# Mutating a nanobody against a Georgenia yuyongxinii protein

The target was a pyridoxamine 5'-phosphate oxidase family protein from Georgenia yuyongxinii. Its site consisted of β-strands and neighbouring loops, where small hydrophobic side chains lay among charged ones.

Target sequence: MSIKVEVAELGAAMAEHDFAYLLSPGQERPHVVALVPRLVGGELVLDSPGRSALALAGDHPAVTLVFPPRQASGFTLIVDGVVRAVDAESDSSGVPTLTVVPAHAILHRPAVRTS

Starting nanobody (VHH) sequence: QVQLQESGGGLVQAGGSLRLSCAASGSTSSIPFMGWYRQAPGKEREFVAGINDEGITNYADSVKGRFTISRDNDTVYLQMNSLKPEDTAVYYCAAAEPDSYGGYRFTLYWGQGTQVTVSS

Backbone model:
């Protein structure tokens, strides 16, 4: 079961979740890291996404964030987006970040059985 | 499969304007994201502007106030005003492939690129 979430309503959907997995395209399989996205001005700011996610963002800007449900009966929030900015760590910077423009979002769960 | 056809590039003097367009074909549903990236010689490809199917727009900081992205169905436009020599690049149209609720959901497709050259 999947329900479209309008990108404009993403903040309300994210409020029902604690964290996300960032999926970055890899050669044979995605790179995956857990992090807590911040929604700033309609964009997702990802602090400290790891070296592989930062390196992949240049040539592979399409990414997915998967927010698992708090409860087994809840919905997974899945957000597809594109990286628009990479702020890699420098000797004087704060934490490295990726900035992601959300493009598409859904709430998803397995079909429930009725008796 | 989504196919992208870009047009509108060219040579212009600094302070001038150009309008890029990109038509997408081969999609059976609305395209969730369309946008523009650019790549100057010796540099990495960078995001310029994007627009989703809700009409929400995003811009790189370097082009805010000068560039305007707009969309009419499966055609995206980039109005580029107050052009500077540092805007010189190949501009690529990008579009997300629409997907069902199973399998791989989000692939960006790229146009062939159109050259924009801004002379001083």
């Amino acid at each position: 079961m999947s329900i479209k979430v309008e990108v404009a309503e993403l903040g309300a959907a994210m409020a029902e979740h604690d964290f996300a997995y960032l999926l970055s395209p890899g050669q044979e399989r995605p790179h995956v890291v857990a992090l807590v996205p911040r929604l700033v001005g309609g964009e997702l700011v990802l602090d400290s996404p790891g070296r592989s996610a930062l390196a992949l963002a240049g040539d592979h800007p399409a990414v997915t964030l998967v927010f698992p449900p708090r409860q087994a009966s809840g919905f997974t929030l899945i957000v597809d987006g594109v990286v628009r900015a990479v702020d890699a760590e420098s000797d004087s910077s704060g934490v490295p970040t990726l900035t992601v423009v959300p493009a598409h979002a859904i709430l998803h769960r397995p079909a429930v059985r009725t008796s | 499969q989504v196919q992208l056809q870009e047009s509108g590039g060219g040579l212009v003097q600094a302070g001038g304007s150009l309008r890029l367009s990109c038509a997408a074909s081969g999609s059976t549903s609305s395209i969730p994201f369309m946008g523009w990236y650019r790549q100057a010689p010796g540099k990495e490809r960078e995001f310029v502007a994007g627009i989703n199917d809700e009409g929400i727009t995003n811009y790189a900081d370097s082009v805010k106030g000068r560039f305007t992205i707009s969309r009419d169905n499966d055609t995206v436009y980039l109005q580029m005003n107050s052009l500077k020599p540092e805007d010189t690049a190949v501009y690529y149209c990008a579009a997300a492939e629409p997907d069902s609720y199973g399998g791989y959901r989000f692939t960006l497709y790229w146009g062939q690129g159109t050259q924009v050259t801004v002379s001083s």

Residues were numbered sequentially along each chain, not by an antibody scheme. Nothing was measured in a laboratory: the structures and the effect of every mutation were computed predictions. Each step mutated the binder and was compared with the running best, initially the starting design.

## Step 1: Pro32Gly

Pro32, in the binder's CDR1 loop, rested against target His104. Replacing it with glycine was expected to hurt, and the variant could not be placed reliably on the target. Proline restricts the backbone whereas glycine frees it, so the loop may have lost both a packing surface and its shape.

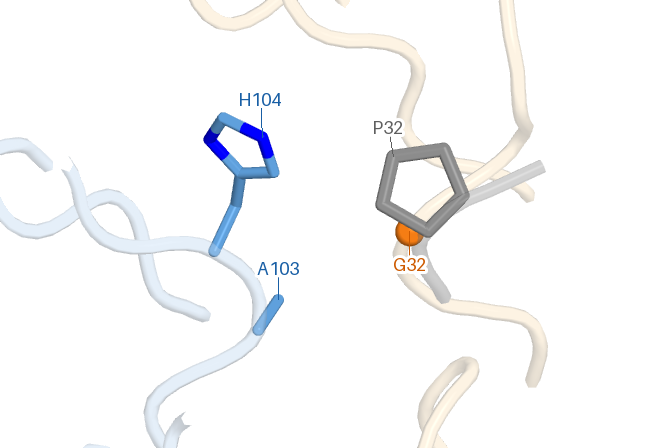
Pro32Gly beside target Ala103 and His104, with the old side chain in gray, the new one in orange and target residues in blue. Here and below, any dashes link polar atoms that lie close in one sampled model; only those that persist from model to model count as bonds in the text.

## Step 2: Asp53Arg

Asp53 in CDR2 formed a salt bridge with target Lys4. With arginine there, predicted binding was much weaker. No dependable binding arrangement emerged, plausibly because an attraction between opposite charges had become a repulsion.

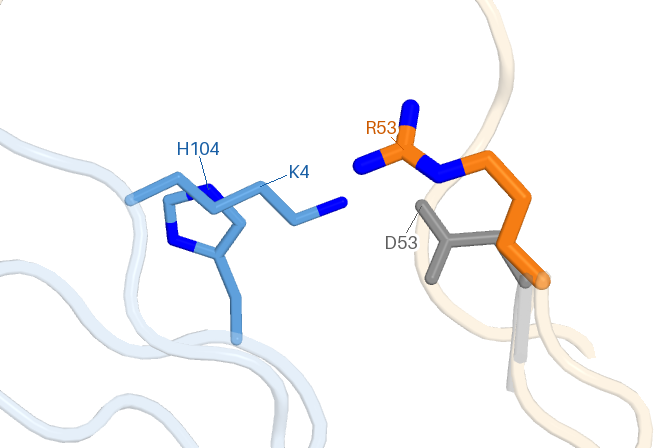
Asp53Arg, overlaid on the earlier pose, with target Lys4 and His104.

## Step 3: Glu54Arg/Tyr101Ser

Glu54 in CDR2 lay against target Glu6 and Val7, despite sharing the charge of Glu6, and hydrogen-bonded to the backbone of Val7 and Ala8. Tyr101 in CDR3 touched target Ile106. The pair of mutations brought a large predicted loss and left the binder's position uncertain. Losing either the backbone bonds or the aromatic packing could have been responsible.

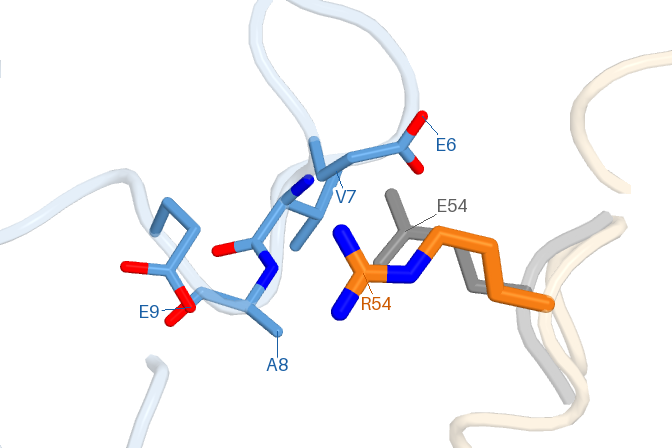
Glu54Arg, overlaid on the earlier pose, with target Glu6, Val7, Ala8 and Glu9.

## Step 4: Asn52Lys/Arg105Gln

Asn52 in CDR2 only grazed target Val7, Pro102 and Ala103, while Arg105 in CDR3 had no lasting contact. The modelled interaction got much weaker, with no trustworthy structure to inspect. A long, charged lysine may have fitted poorly beside those nonpolar residues, although its effect was not separated from that of the glutamine.

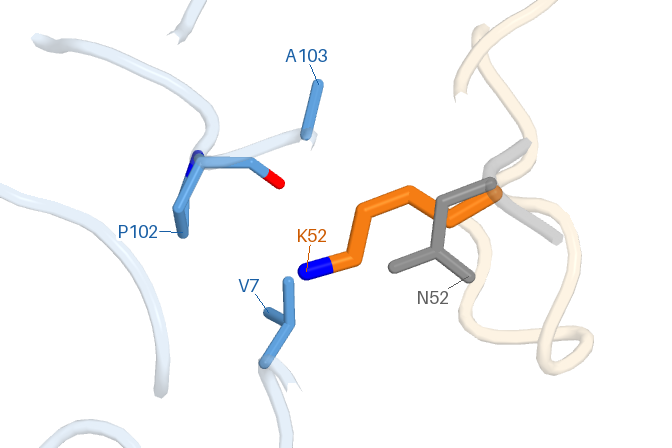
Asn52Lys, overlaid on the earlier pose, with target Val7, Pro102 and Ala103.

## Step 5: Phe106Leu

Phe106 in CDR3 covered target Ala62, Asp80, Gly81, Val82 and Ala103. Predicted binding was weaker with leucine, and the complex was poorly defined. Glycine and alanine leave a shallow surface on a sheet, which the flat phenyl ring probably covered better than a smaller, branched side chain could.

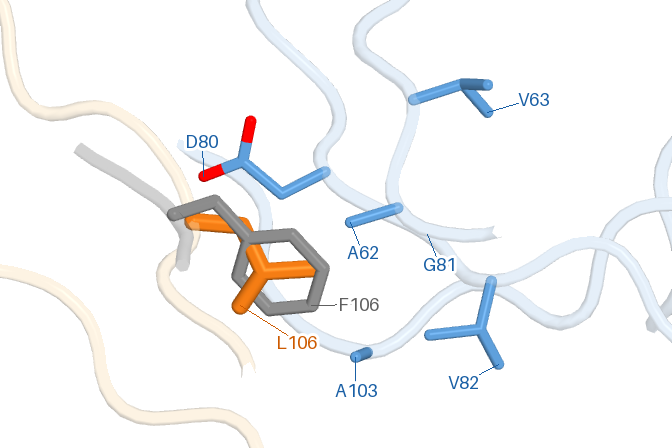
Phe106Leu with target Ala62, Asp80, Gly81, Val82 and Ala103.

## Step 6: Asn52Leu/Glu54Arg

Asn52 sat at the edge of target Val7, Pro102 and Ala103, and Glu54 held the backbone of Val7 and Ala8. Mutating both was expected to hurt greatly, so the starting design remained the running best. The new contacts could not be established. Glu54Arg, shared with step 3, was a likely contributor, but neither step isolated it.

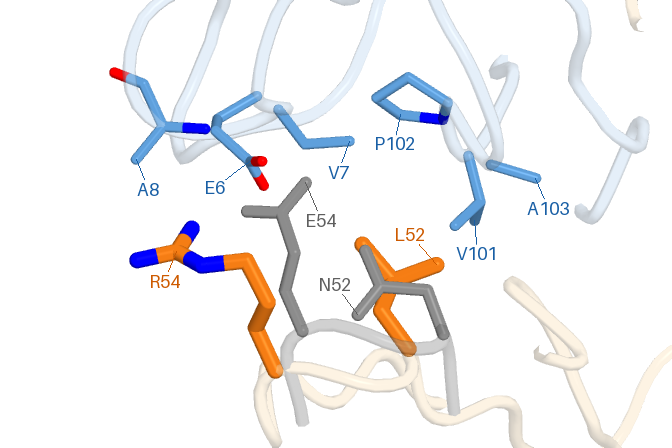
Asn52Leu/Glu54Arg with target Glu6, Val7, Ala8, Pro102 and Ala103.

## Step 7: Arg105Trp

Arg105, which lacked a stable partner on the target, was changed to tryptophan. The result was a large predicted gain, and the variant became the running best. Trp105 packed against target Pro25, and the neighbouring binder residue Tyr104 gained a hydrogen bond to target Asp80. Aromatic rings pack well against proline, so the indole probably extended the interface onto a surface that arginine had left unused.

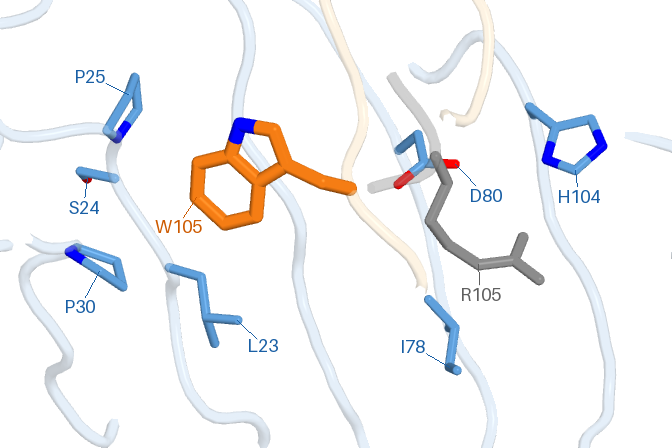
Arg105Trp with target Leu23, Pro25, Pro30, Ile78 and Asp80.

## Step 8: Thr107Arg/Leu108Ile

In CDR3 of the running best, Thr107 made no consistent contact and Leu108 leaned on target Pro61 and Ala62. The modelled interaction got stronger, and both mutations were carried forward with Trp105. Arg107 found no steady partner, while Ile108 kept the same neighbours. Contact with target Ala103 passed from binder Phe33 to Pro32. These small shifts did not explain the gain or show which mutation produced it.

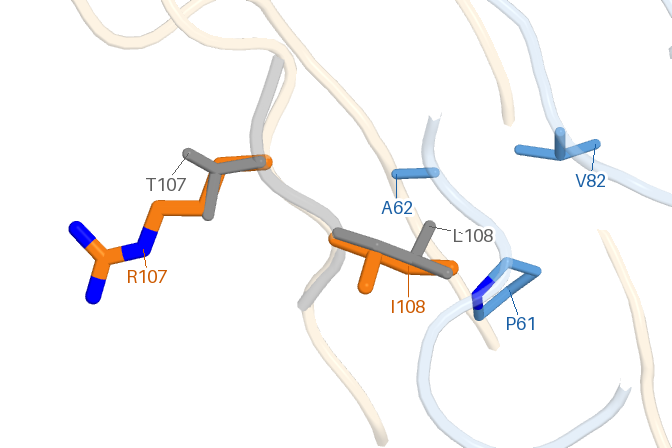
Thr107Arg/Leu108Ile with target Pro61, Ala62 and Val82.

## Step 9: Ile108Asp

Ile108, lying against target Pro61 and Ala62, was exchanged for a charged aspartate. Predicted binding was essentially unchanged, and isoleucine stayed. Asp108 retained those contacts, and also touched and hydrogen-bonded to target His60. Binder Arg45 gained hydrogen bonds to the backbone of target Gly58 and Asp59. However, binder Glu54 and Ile56 let go of target Ala8, and binder Pro98 left target His104, so gains and losses may have cancelled.

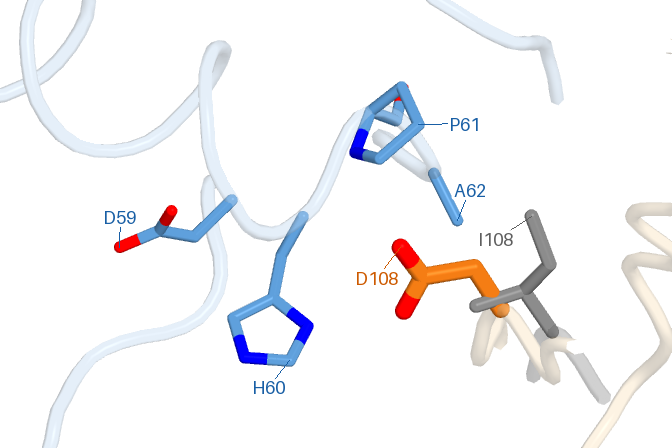
Ile108Asp with target Asp59, His60, Pro61 and Ala62.

## Step 10: Tyr104Phe

Tyr104 in CDR3 packed against target Ile78 and Asp80 and hydrogen-bonded to the latter. Removing its hydroxyl was expected neither to help nor to hurt, and the running best stood. Phe104 merely brushed target Thr64. The tyrosine's hydrogen bond therefore seemed dispensable, and was probably not the main source of the gain in step 7.

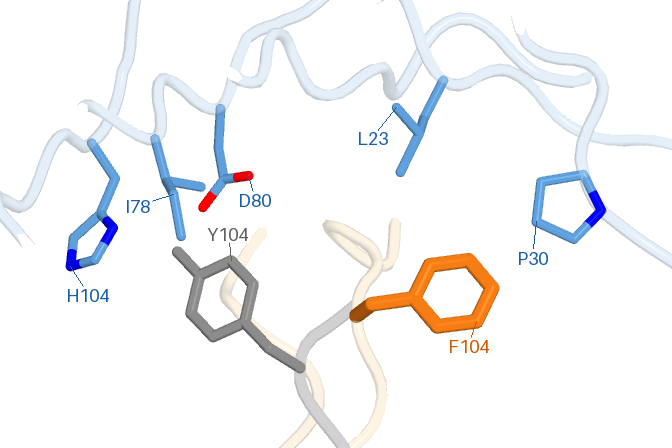
Tyr104Phe with target Leu23, Pro30, Ile78, Asp80 and His104.

## Step 11: Trp105Tyr/Ile108Met

Trp105 by now rested on target Pro30, and Ile108 on Pro61 and Ala62. The modelled interaction stayed about level, so neither mutation was kept. Tyr105 made only glancing contact with target Pro25, while Met108 reached Pro61 and Val82. Another aromatic residue may have sufficed at position 105, though compensation by methionine could not be excluded.

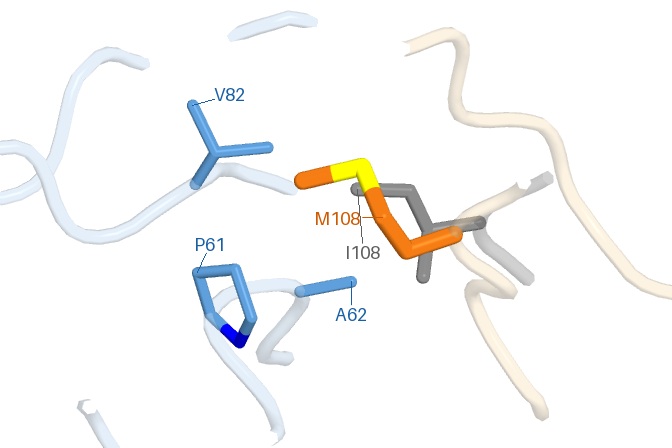
Ile108Met with target Pro61, Ala62 and Val82.

## Step 12: Pro32Ile

Pro32 contacted target Ala103 and His104 in the running best. Isoleucine caused a large predicted loss and was discarded. Ile32 touched only His104, while binder Phe33 picked up target Ala103 and binder Phe106 picked up Val82. This rearrangement hardly accounted for so large an effect. Together with step 1, it suggested that proline's compact ring or backbone constraint mattered more than hydrophobic bulk.

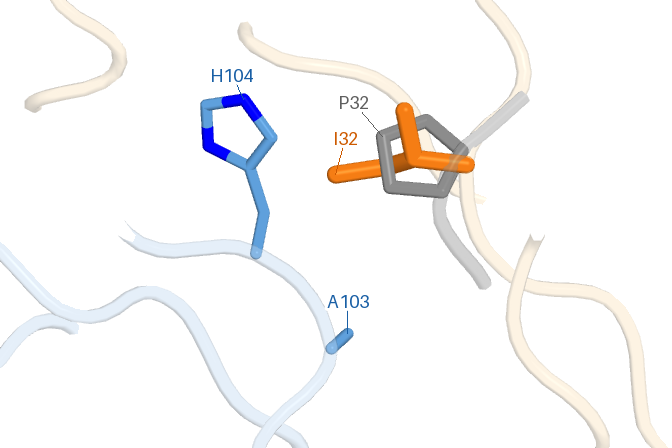
Pro32Ile with target Ala103 and His104.

## Step 13: Pro32Ser/Pro98Lys

Pro32 lay on target Ala103 and His104, and Pro98 in CDR3 also met His104. Predicted binding was far weaker without these prolines, and both were retained. Ser32 and Lys98 kept the same partners, and the backbone of binder Asp99 gained a hydrogen bond to target Asp80. Yet binder Tyr104 lost target Ile78, and Trp105 lost Pro30. The loops may have shifted, although neither mutation could be blamed alone.

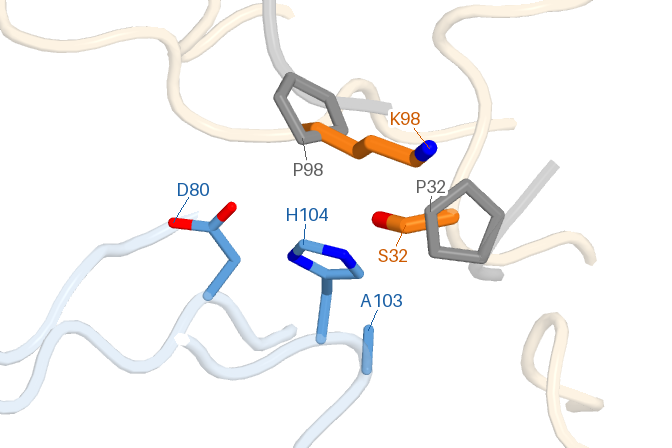
Pro32Ser/Pro98Lys with target Asp80, Ala103 and His104.

## Step 14: Glu54Lys

Glu54 bonded to the backbone of target Val7 and Ala8 while sitting near the negative Glu6. Reversing its charge with lysine made the modelled interaction much weaker, and the mutation was dropped. No reliable pose was found. Lysine cannot accept hydrogen bonds from backbone amides as a carboxylate can, and that loss probably outweighed any attraction to Glu6.

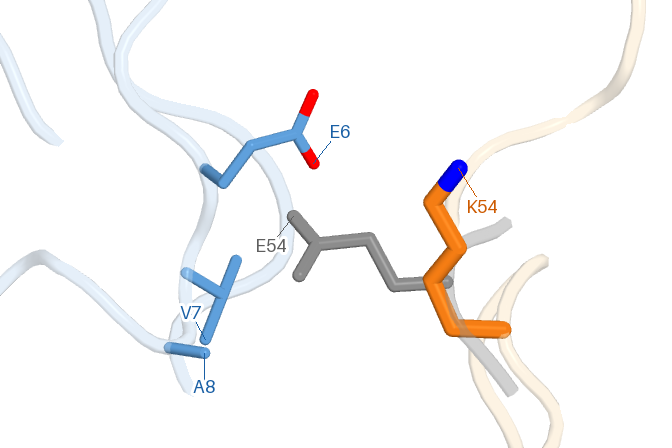
Glu54Lys with target Glu6, Val7 and Ala8.

## Step 15: Asp53Glu/Glu54Thr

Asp53 only skimmed target Lys4 in the running best, whereas Glu54 still engaged Glu6, Val7 and Ala8. This combination gave a predicted loss and was not adopted. Glu53 formed a salt bridge with Lys4, but Thr54 had no persistent contact. Binder Ile56 came away from target Val7 and Ala8, and Tyr104 from Ile78. Threonine was perhaps too short to anchor CDR2, and the salt bridge apparently did not compensate.

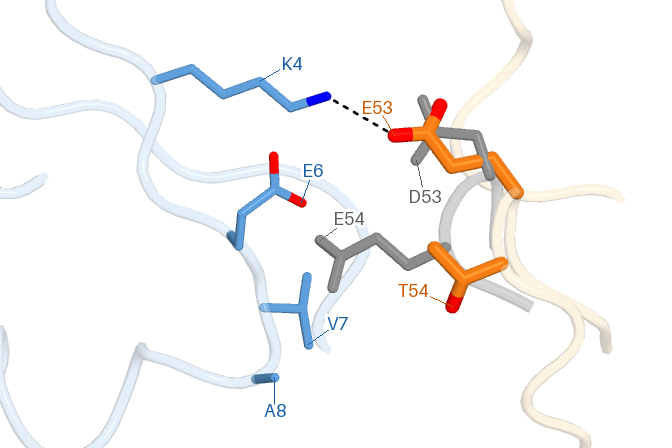
Asp53Glu/Glu54Thr with target Lys4, Glu6, Val7 and Ala8.

## Step 16: Pro32Phe/Phe106Tyr

Pro32 adjoined target Ala103 and His104, and Phe106 spanned Ala62, Asp80, Gly81 and Ala103. Enlarging both was expected to hurt severely, leaving the running best unchanged. The variant had no well-defined position on the target. Losing proline could have been enough, given steps 1 and 12, so the effect of the added hydroxyl remained unknown.

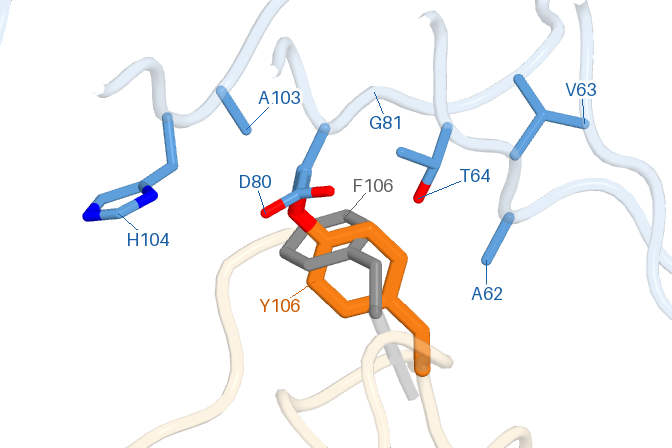
Phe106Tyr with target Ala62, Thr64, Asp80, Gly81 and Ala103.

## The resulting design

The best design overall came from step 8 and carried Arg105Trp/Thr107Arg/Leu108Ile. Its interface was modelled with confidence, and its predicted binding was much stronger than that of the starting nanobody.

Final sequence: QVQLQESGGGLVQAGGSLRLSCAASGSTSSIPFMGWYRQAPGKEREFVAGINDEGITNYADSVKGRFTISRDNDTVYLQMNSLKPEDTAVYYCAAAEPDSYGGYWFRIYWGQGTQVTVSS

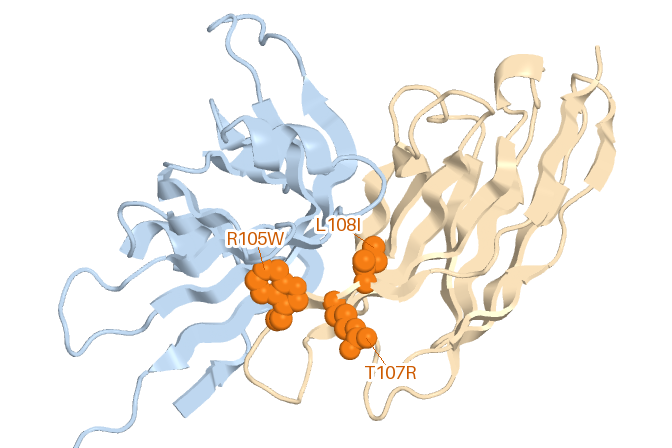
The final complex, with the target in pale blue, the binder in pale orange and side chains differing from the start as orange spheres.

## What the target wanted from a binder

The predictions favored proline at binder position 32 against target His104, glutamate at 54 to hold the backbone of Val7 and Ala8, and phenylalanine at 106 over the shallow patch around Gly81. Tryptophan at 105, near target Pro25 and Pro30, gave the only gain traceable to a single mutation. The binder's framework also contacted the target, with Tyr37 and Trp110 on Pro61 and Phe47 on Arg84, but was never varied.

Binder position 104 accepted tyrosine or phenylalanine. Position 108 tolerated isoleucine, aspartate or, alongside Tyr105, methionine, while Arg107 was favored as part of a pair with Ile108. The predictions argued against replacing Pro32, shrinking Phe106 or placing a positive charge at 53 or 54, even beside an acidic target residue. Larger side chains at 52 were also suspect, although they were tried only alongside other mutations.